Designing a nanobody against a DUF306 protein

The target is a DUF306 domain-containing protein from Aureimonas frigidaquae: MALTLGLAAPLPALAQDGDTSGAAAPVGAWLVQTIEGAPTDAGVETTLVITPGGRASGTGGCNRFNAEAMIDGEQIHFGQAMATRMACQEAAMRQEAGFFAALSNITAWRVLEDGRLELTDAVGQAVLTLTRGQSA

The starting nanobody, numbered sequentially along its chain, is: QVKLQESGGGLVQPGESLTLSCAVSVRDFRIGGMGWYRQAPGKQREMVASINNFGYIRYLDSVKGRFTVSRDNTKNTVKLQMNSLKPEDTAIYYCNAPLPVGGKIYIYWGQGTQVTVSS

Folding the sequences together gives this model.
């Protein structure tokens, strides 16, 4: 029945009453809030765009990067990041180095109750927390 | 078959050093990050150090300045130099590598090598 209540039937709307678990995270445009539990610098933006085609891109804080992003259910693995090699202020360079180091240890993802994306390592420890930064 | 093989563990006195080595049997060693984890009796396994193909490195705070991780892509090995060892470093040390194979991500662990630091 199209008005099935438990399925959150706002019909032309948010859910499109489809598979929201597969259609949203971890695919999306994300803004990094924490790296290894430490908040990012307010003056330094770190972004991560994950596509359905298995690519990741964005800025580490100074340099733009590109990497493979393999998604397998609740698992995710980032391949070798290729980045531009600009020099920026020290805060941006430190944040970027921490972000690129963090990417290499990520093995899983989950969405928190508040809608943030959390990327975790092989023992389930939070490595990155992210909010949607998408233009929609 | 993919295997990670740790070596270099042992019994040492506080302040002494050990070098752990992890040999990787896959031909394509250029996969992402590899790392060292440890598990002390009664505790959860924790990350100790990791290194990726670009040389970006992470350390557990309690080992910074004492431990150094390095990677030799020509020998398919990752090493952990442990200096100034303390009793709280006593644990089984595991190397870890996530490997994407056939659209799946497999997380490989070595069998572990025991490090014991006693007085």
């Amino acid at each position: 029945m199209a008005l099935t209540l438990g399925l959150a039937a706002p019909l032309p709307a948010l859910a499109q009453d489809g598979d929201t678990s597969g259609a949203a995270a971890p695919v999306g445009a994300w803004l990094v809030q924490t790296i290894e539990g430490a908040p990012t610098d307010a003056g330094v933006e770190t972004t991560l765009v994950i596509t359905p085609g298995g690519r990741a891109s964005g800025t580490g804080g100074c340099n733009r990067f590109n990497a493979e992003a393999m998604i397998d259910g609740e698992q995710i693995h980032f391949g070798q990041a290729m980045a531009t090699r600009m020099a920026c202020q020290e805060a941006a360079m430190r944040q970027e180095a921490g972000f690129f180091a963090a990417l290499s240890n990520i093995t899983a993802w989950r969405v928190l109750e508040d809608g943030r994306l959390e990327l975790t390592d092989a023992v389930g420890q939070a490595v990155l927390t992210l909010t949607r930064g998408q233009s929609a | 078959q993919v295997k990670l093989q740790e070596s270099g563990g042992g019994l040492v006195q506080p302040g002494e050093s050990l070098t752990l080595s992890c040999a990787v049997s896959v031909r394509d060693f250029r996969i992402g990050g590899m790392g060292w984890y440890r598990q002390a009796p009664g505790k959860q396994r924790e990350m100790v150090a990791s290194i990726n193909n670009f040389g970006y490195i992470r350390y557990l705070d309690s080992v910074k300045g004492r431990f150094t991780v390095s990677r030799d892509n020509t020998k398919n090995t990752v090493k952990l130099q442990m200096n100034s060892l303390k009793p709280e470093d006593t644990a089984i040390y595991y190397c870890n590598a996530p490997l994407p194979v056939g659209g799946k991500i497999y997380i490989y662990w070595g069998q572990g090598t025991q490090v014991t630091v006693s007085s």

Nothing here is measured in a lab; structures and outcomes alike are computed.

How does G33R with P100L compare with the starting design? Result: binding is likely much impaired. In the starting design, our template, Gly33 in CDR1 grazes the target's Ser104, while Pro100 in CDR3 rests against its Met70 and His77. The variant has no reliable modelled placement, so neither replacement can be singled out.

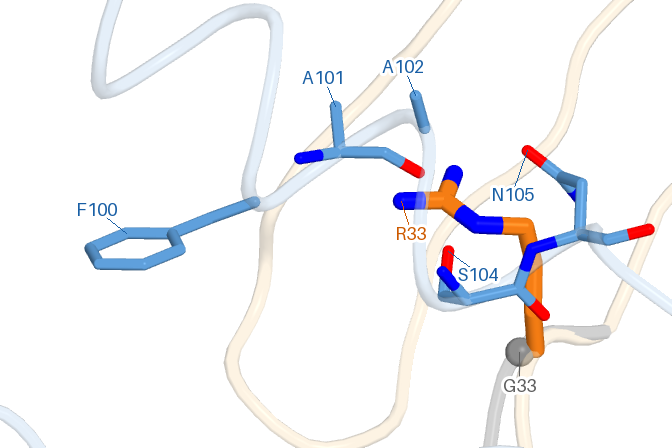
G33R laid onto the template's pose near target Ala101, Ser104 and Asn105, with the old side chain gray, the new one orange and target residues blue. Throughout, dashed lines are the polar contacts of just the one model drawn; the text follows the consensus of the predictions, so the two can differ.

Does the binder attach better after R30L and N52E? Result: no, it is predicted to attach far less well. Arg30 in CDR1 has no lasting target contact, and Asn52 in CDR2 lies against the target's Ser104. The variant finds no convincing pose, perhaps because glutamate's charge is costly to bury there.

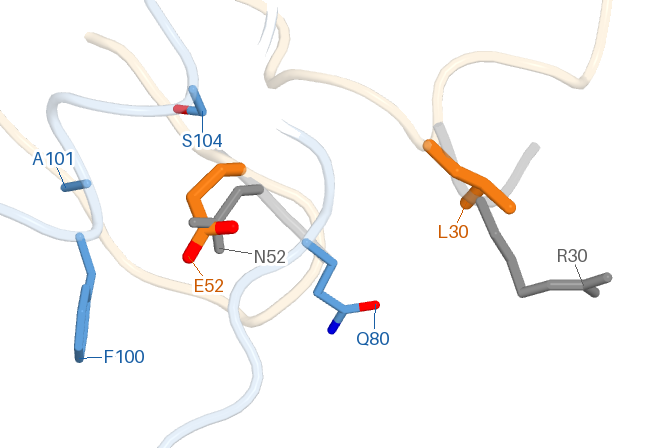
N52E and R30L, with target Gln80, Phe100, Ala101 and Ser104.

Is N52A with F54Y likely to strengthen binding? Result: yes, likely. In CDR2, the smaller Ala52 only brushes the target's Ser104, and Tyr54 keeps the phenylalanine's contact with target Gln80 but leaves Ala81. Fewer contacts hardly explain a gain, though tyrosine's hydroxyl may suit a polar neighbour like glutamine. This pair joins the template.

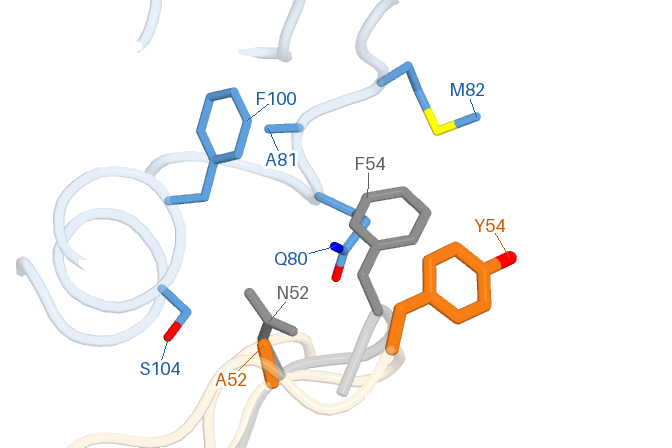
F54Y and N52A, with target Gln80, Ala81 and Ser104.

What is expected of K104R with I107V, both in CDR3? Result: binding is likely comparable to the template's. Lys104 skims the target's Met70 and Asp72, whereas arginine forms a salt bridge with Asp72. The shorter Val107 gives up isoleucine's packing against target Thr107. Gain and loss may cancel, and the template stays.

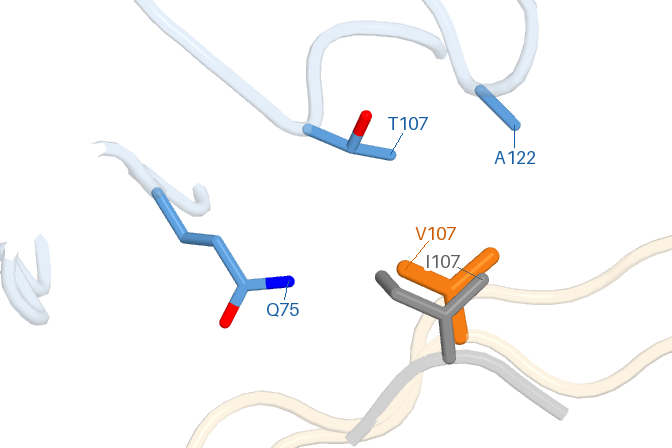
I107V, with target Gln75, Thr107 and Ala122.

Does G33I with I107V help the binder attach? Result: no, predicted attachment is far weaker, with no dependable pose. The template's Gly33 lies just within reach of target Ser104 and Asn105. Since Val107 is tolerated in the previous round, suspicion falls on fitting a branched isoleucine into this particular template.

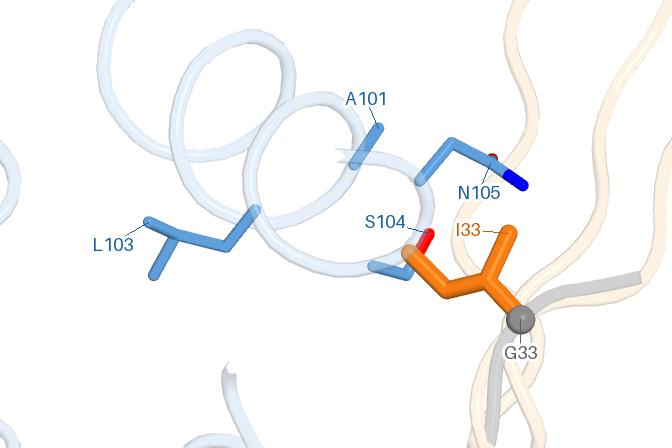
G33I laid onto the template's pose, with target Ala101, Leu103, Ser104 and Asn105.

Are R30F and G33S likely to strengthen binding? Result: no, they probably weaken it greatly. Arg30 has no stable contact to lose, Gly33 only a faint one with target Ser104 and Asn105, yet the variant cannot be placed with confidence. Serine is small, so altered CDR1 shape may matter more than bulk.

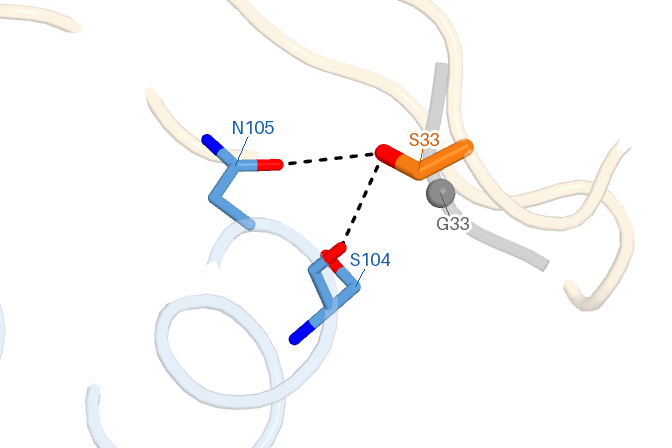
G33S, with target Ser104 and Asn105.

How do D28I, G33I and I107V fare together? Result: binding is likely much impaired. This repeats an earlier pair and also replaces Asp28, a CDR1 residue with no regular target partner. Again no clear pose emerges, so trading that charge for a hydrophobic side chain provides no rescue.

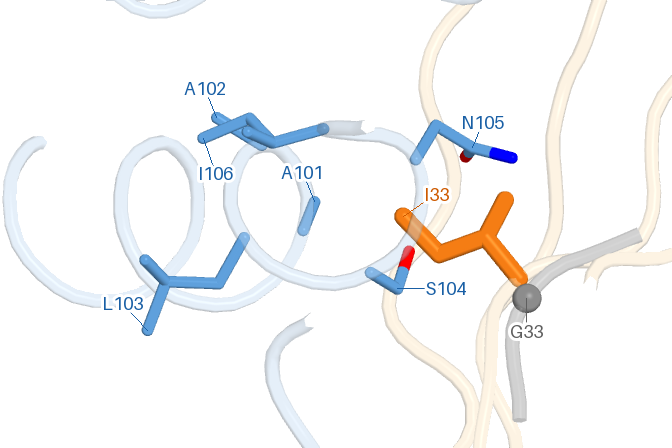
G33I laid onto the template's pose, with target Ala101 through Ile106.

Does the binder hold on better with Y56I, R58H and K104V? Result: no, it is predicted to hold far less well. In CDR2, Tyr56 covers the target's Ala97, Phe100 and Ala101, and Arg58 forms a salt bridge with its Glu36. Lys104 sits near target Asp72. Removing a broad ring and two positive charges near acidic residues plausibly explains why no firm pose remains.

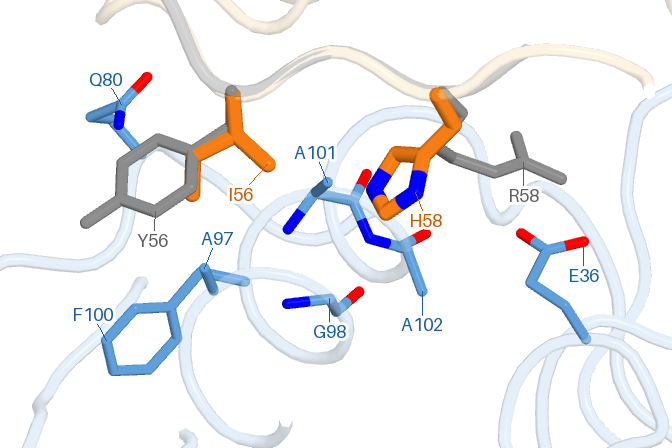
R58H and Y56I laid onto the template's pose, with target Glu36, Ala97, Phe100 and Ala101.

Is A52Y with Y56F likely to improve binding? Result: no, it probably weakens it sharply, and the pose becomes uncertain. Phe56 retains the ring that meets target Phe100 and Ala101. The likelier problem is Tyr52, which puts a large ring where alanine sits close to target Ser104.

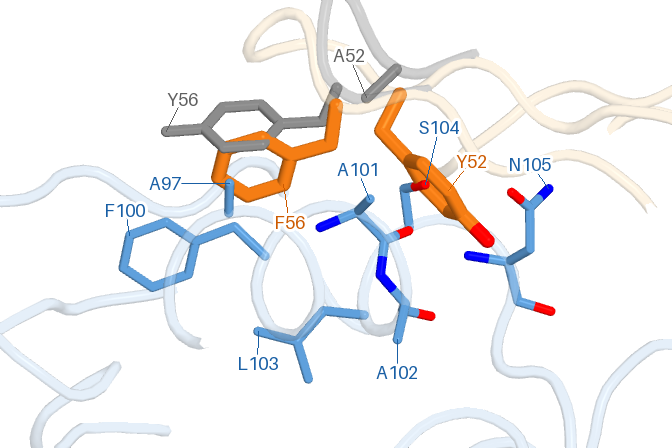
Y56F and A52Y laid onto the template's pose, with target Phe100, Ala101, Ser104 and Asn105.

What is the outlook for P98V with P100L? Result: binding is likely much improved. In CDR3, Val98 touches the target's His77 and Thr107 more lightly than proline does, and Leu100 keeps His77 but leaves Met70. Elsewhere, framework Tyr37 gains a hydrogen bond to the backbone of target Ala122, and Tyr54 reaches target Gly79 and Ser104, while Tyr56 loses Ala97.

Removing two rigid prolines may let the loop relax and the whole binder settle differently. Both replacements enter the template. Leu100 also appears in the first round, so that loss may owe more to its companion, Arg33.

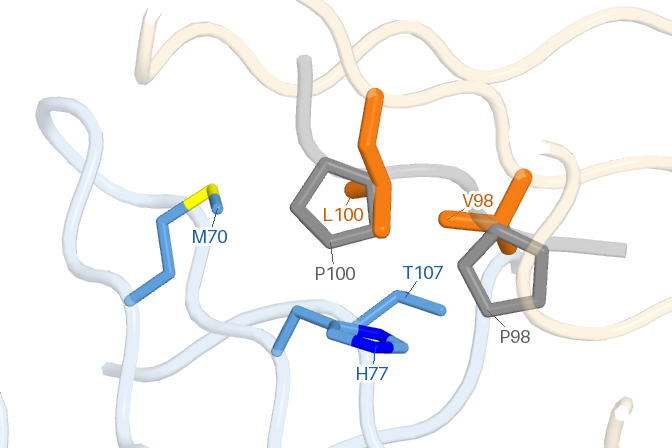
P100L and P98V, with target Met70, His77 and Thr107.

Does attachment improve after S50R and Y54S in CDR2? Result: no, it is expected to be far weaker. Arg50 still touches the target's Asn105 but lacks serine's hydrogen bond to it. Ser54 keeps target Gln80 but loses the ring's contacts with Gly79 and Ser104, and Tyr37's hydrogen bond disappears too. Either replacement could be responsible.

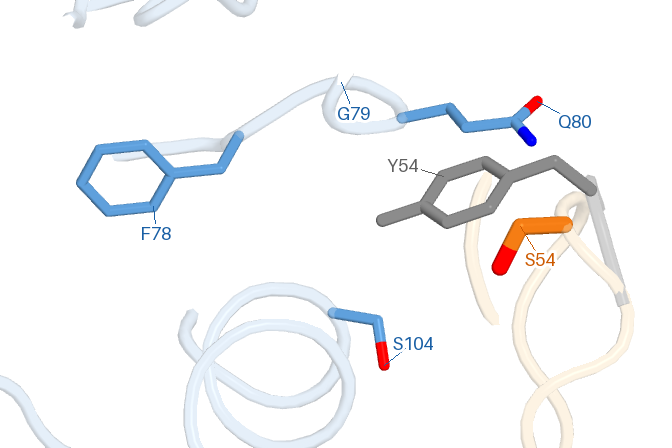
Y54S, with target Gly79, Gln80 and Ser104.

Are V98W and L100Y likely to tighten binding? Result: no, they probably loosen it greatly. Val98 and Leu100 both border the target's His77, and with large aromatics in their place no credible pose appears. The two rings may overcrowd that surface.

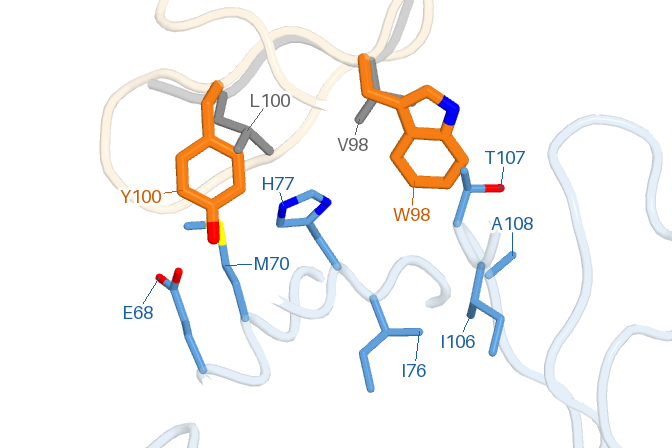
V98W and L100Y laid onto the template's pose, with target Met70, His77 and Thr107.

How does Y56F with V98T compare with the template? Result: binding is likely comparable. Phe56 meets target Phe100, Ala101 and Ser104 just as tyrosine does, suggesting that the ring matters more than the hydroxyl and pointing again to Tyr52 in the earlier loss. Thr98, shaped like valine, keeps the same light touch on target His77 and Thr107. Neither is kept.

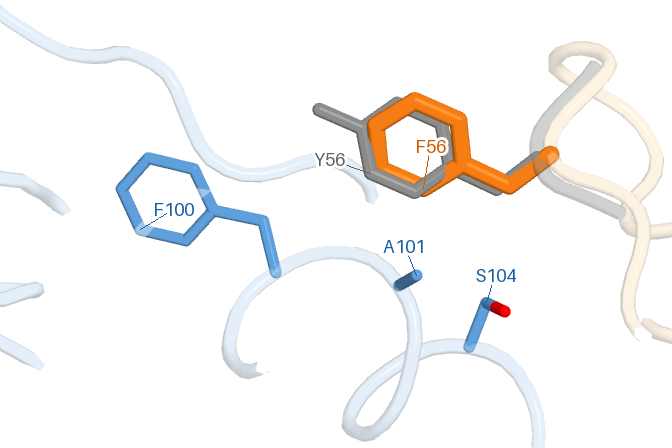
Y56F, with target Phe100, Ala101 and Ser104.

Does the binder attach better with R30A and G32N in CDR1? Result: no, about as before in the prediction. Ala30 drops arginine's glancing contacts with target Glu68 and Met70, and Asn32 grazes target His77 as glycine does. Leu100 and Ile107 pick up packing while Tyr37 loses its hydrogen bond. Both replaced positions seem peripheral, and the template is unchanged.

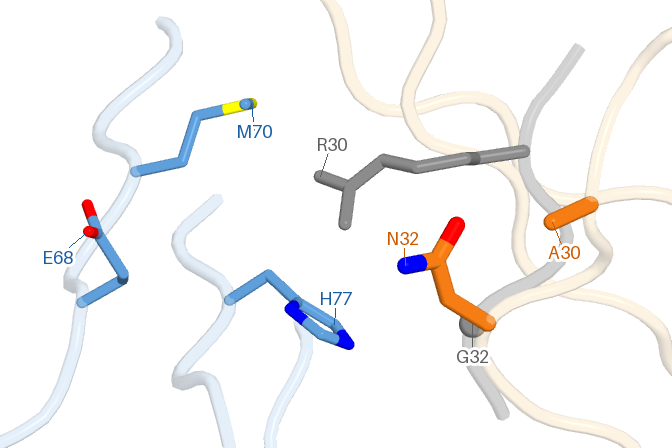
R30A and G32N, with target Glu68, Met70 and His77.

Are G33I, G103R and I107V likely to strengthen binding? Result: yes, likely. Gly33 has no consistent contact in this template, but Ile33 nestles against the target's His77 and Asn105. The binder's Ile51 and Ala52 gain backbone hydrogen bonds to Asn105, and Ala52 takes up packing on target Ser104 as Tyr54 lets it go. Arg103 in CDR3 only skims target Met70, Ile71 and Asp72, as glycine does, and Val107 loosens its contact with target Thr107.

All three are carried forward. G33I and I107V accompany large predicted losses earlier, so context matters: the proline replacements, Arg103 or both may allow isoleucine to fit.

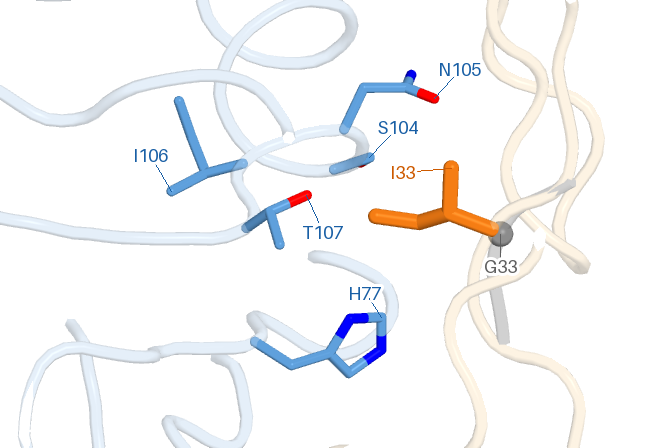
G33I, with target His77, Ser104, Asn105 and Thr107.

The best design overall carries G33I, N52A, F54Y, P98V, P100L, G103R and I107V. It has a confidently modelled interface and is predicted to bind far better than the start: QVKLQESGGGLVQPGESLTLSCAVSVRDFRIGIMGWYRQAPGKQREMVASIANYGYIRYLDSVKGRFTVSRDNTKNTVKLQMNSLKPEDTAIYYCNAVLLVGRKIYVYWGQGTQVTVSS

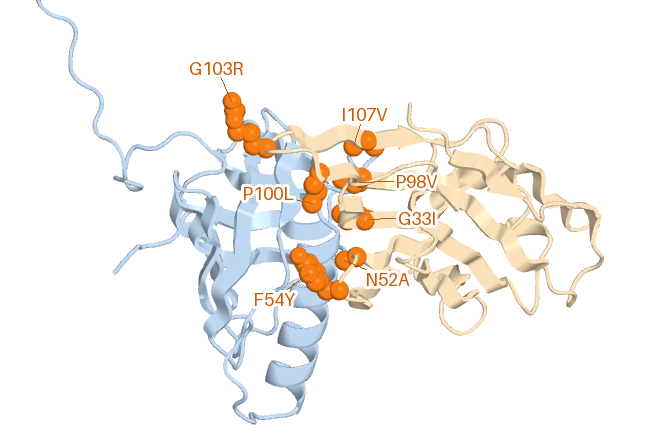
The final complex, with the target pale blue, the binder pale orange and side chains that differ from the start as orange spheres.

What does this target want? The predictions favor a CDR2 that fits closely around the target's Ser104 and Asn105, with Ser50 and the neighbouring backbone supplying hydrogen bonds and a small alanine at 52. They favor aromatic rings at binder positions 54 and 56, facing target Gln80 and Phe100, and keeping Arg58 and Lys104 opposite the acidic Glu36 and Asp72.

Around target His77, they favor modest side chains: valine or threonine at 98, leucine at 100 and, in the final setting only, isoleucine at 33. The binder's Ile105 spans target Met70 to His77, while framework Tyr37, Arg45 and Trp109 cover target Val123, though none of these is varied.

The predictions argue against glutamate or tyrosine at 52, paired aromatics at 98 and 100, and combinations that strip the CDR2 rings along with Ser50 or Arg58. Since every round combines replacements, these preferences are inferences, and a replacement that fares poorly in one template can deserve another try in the next.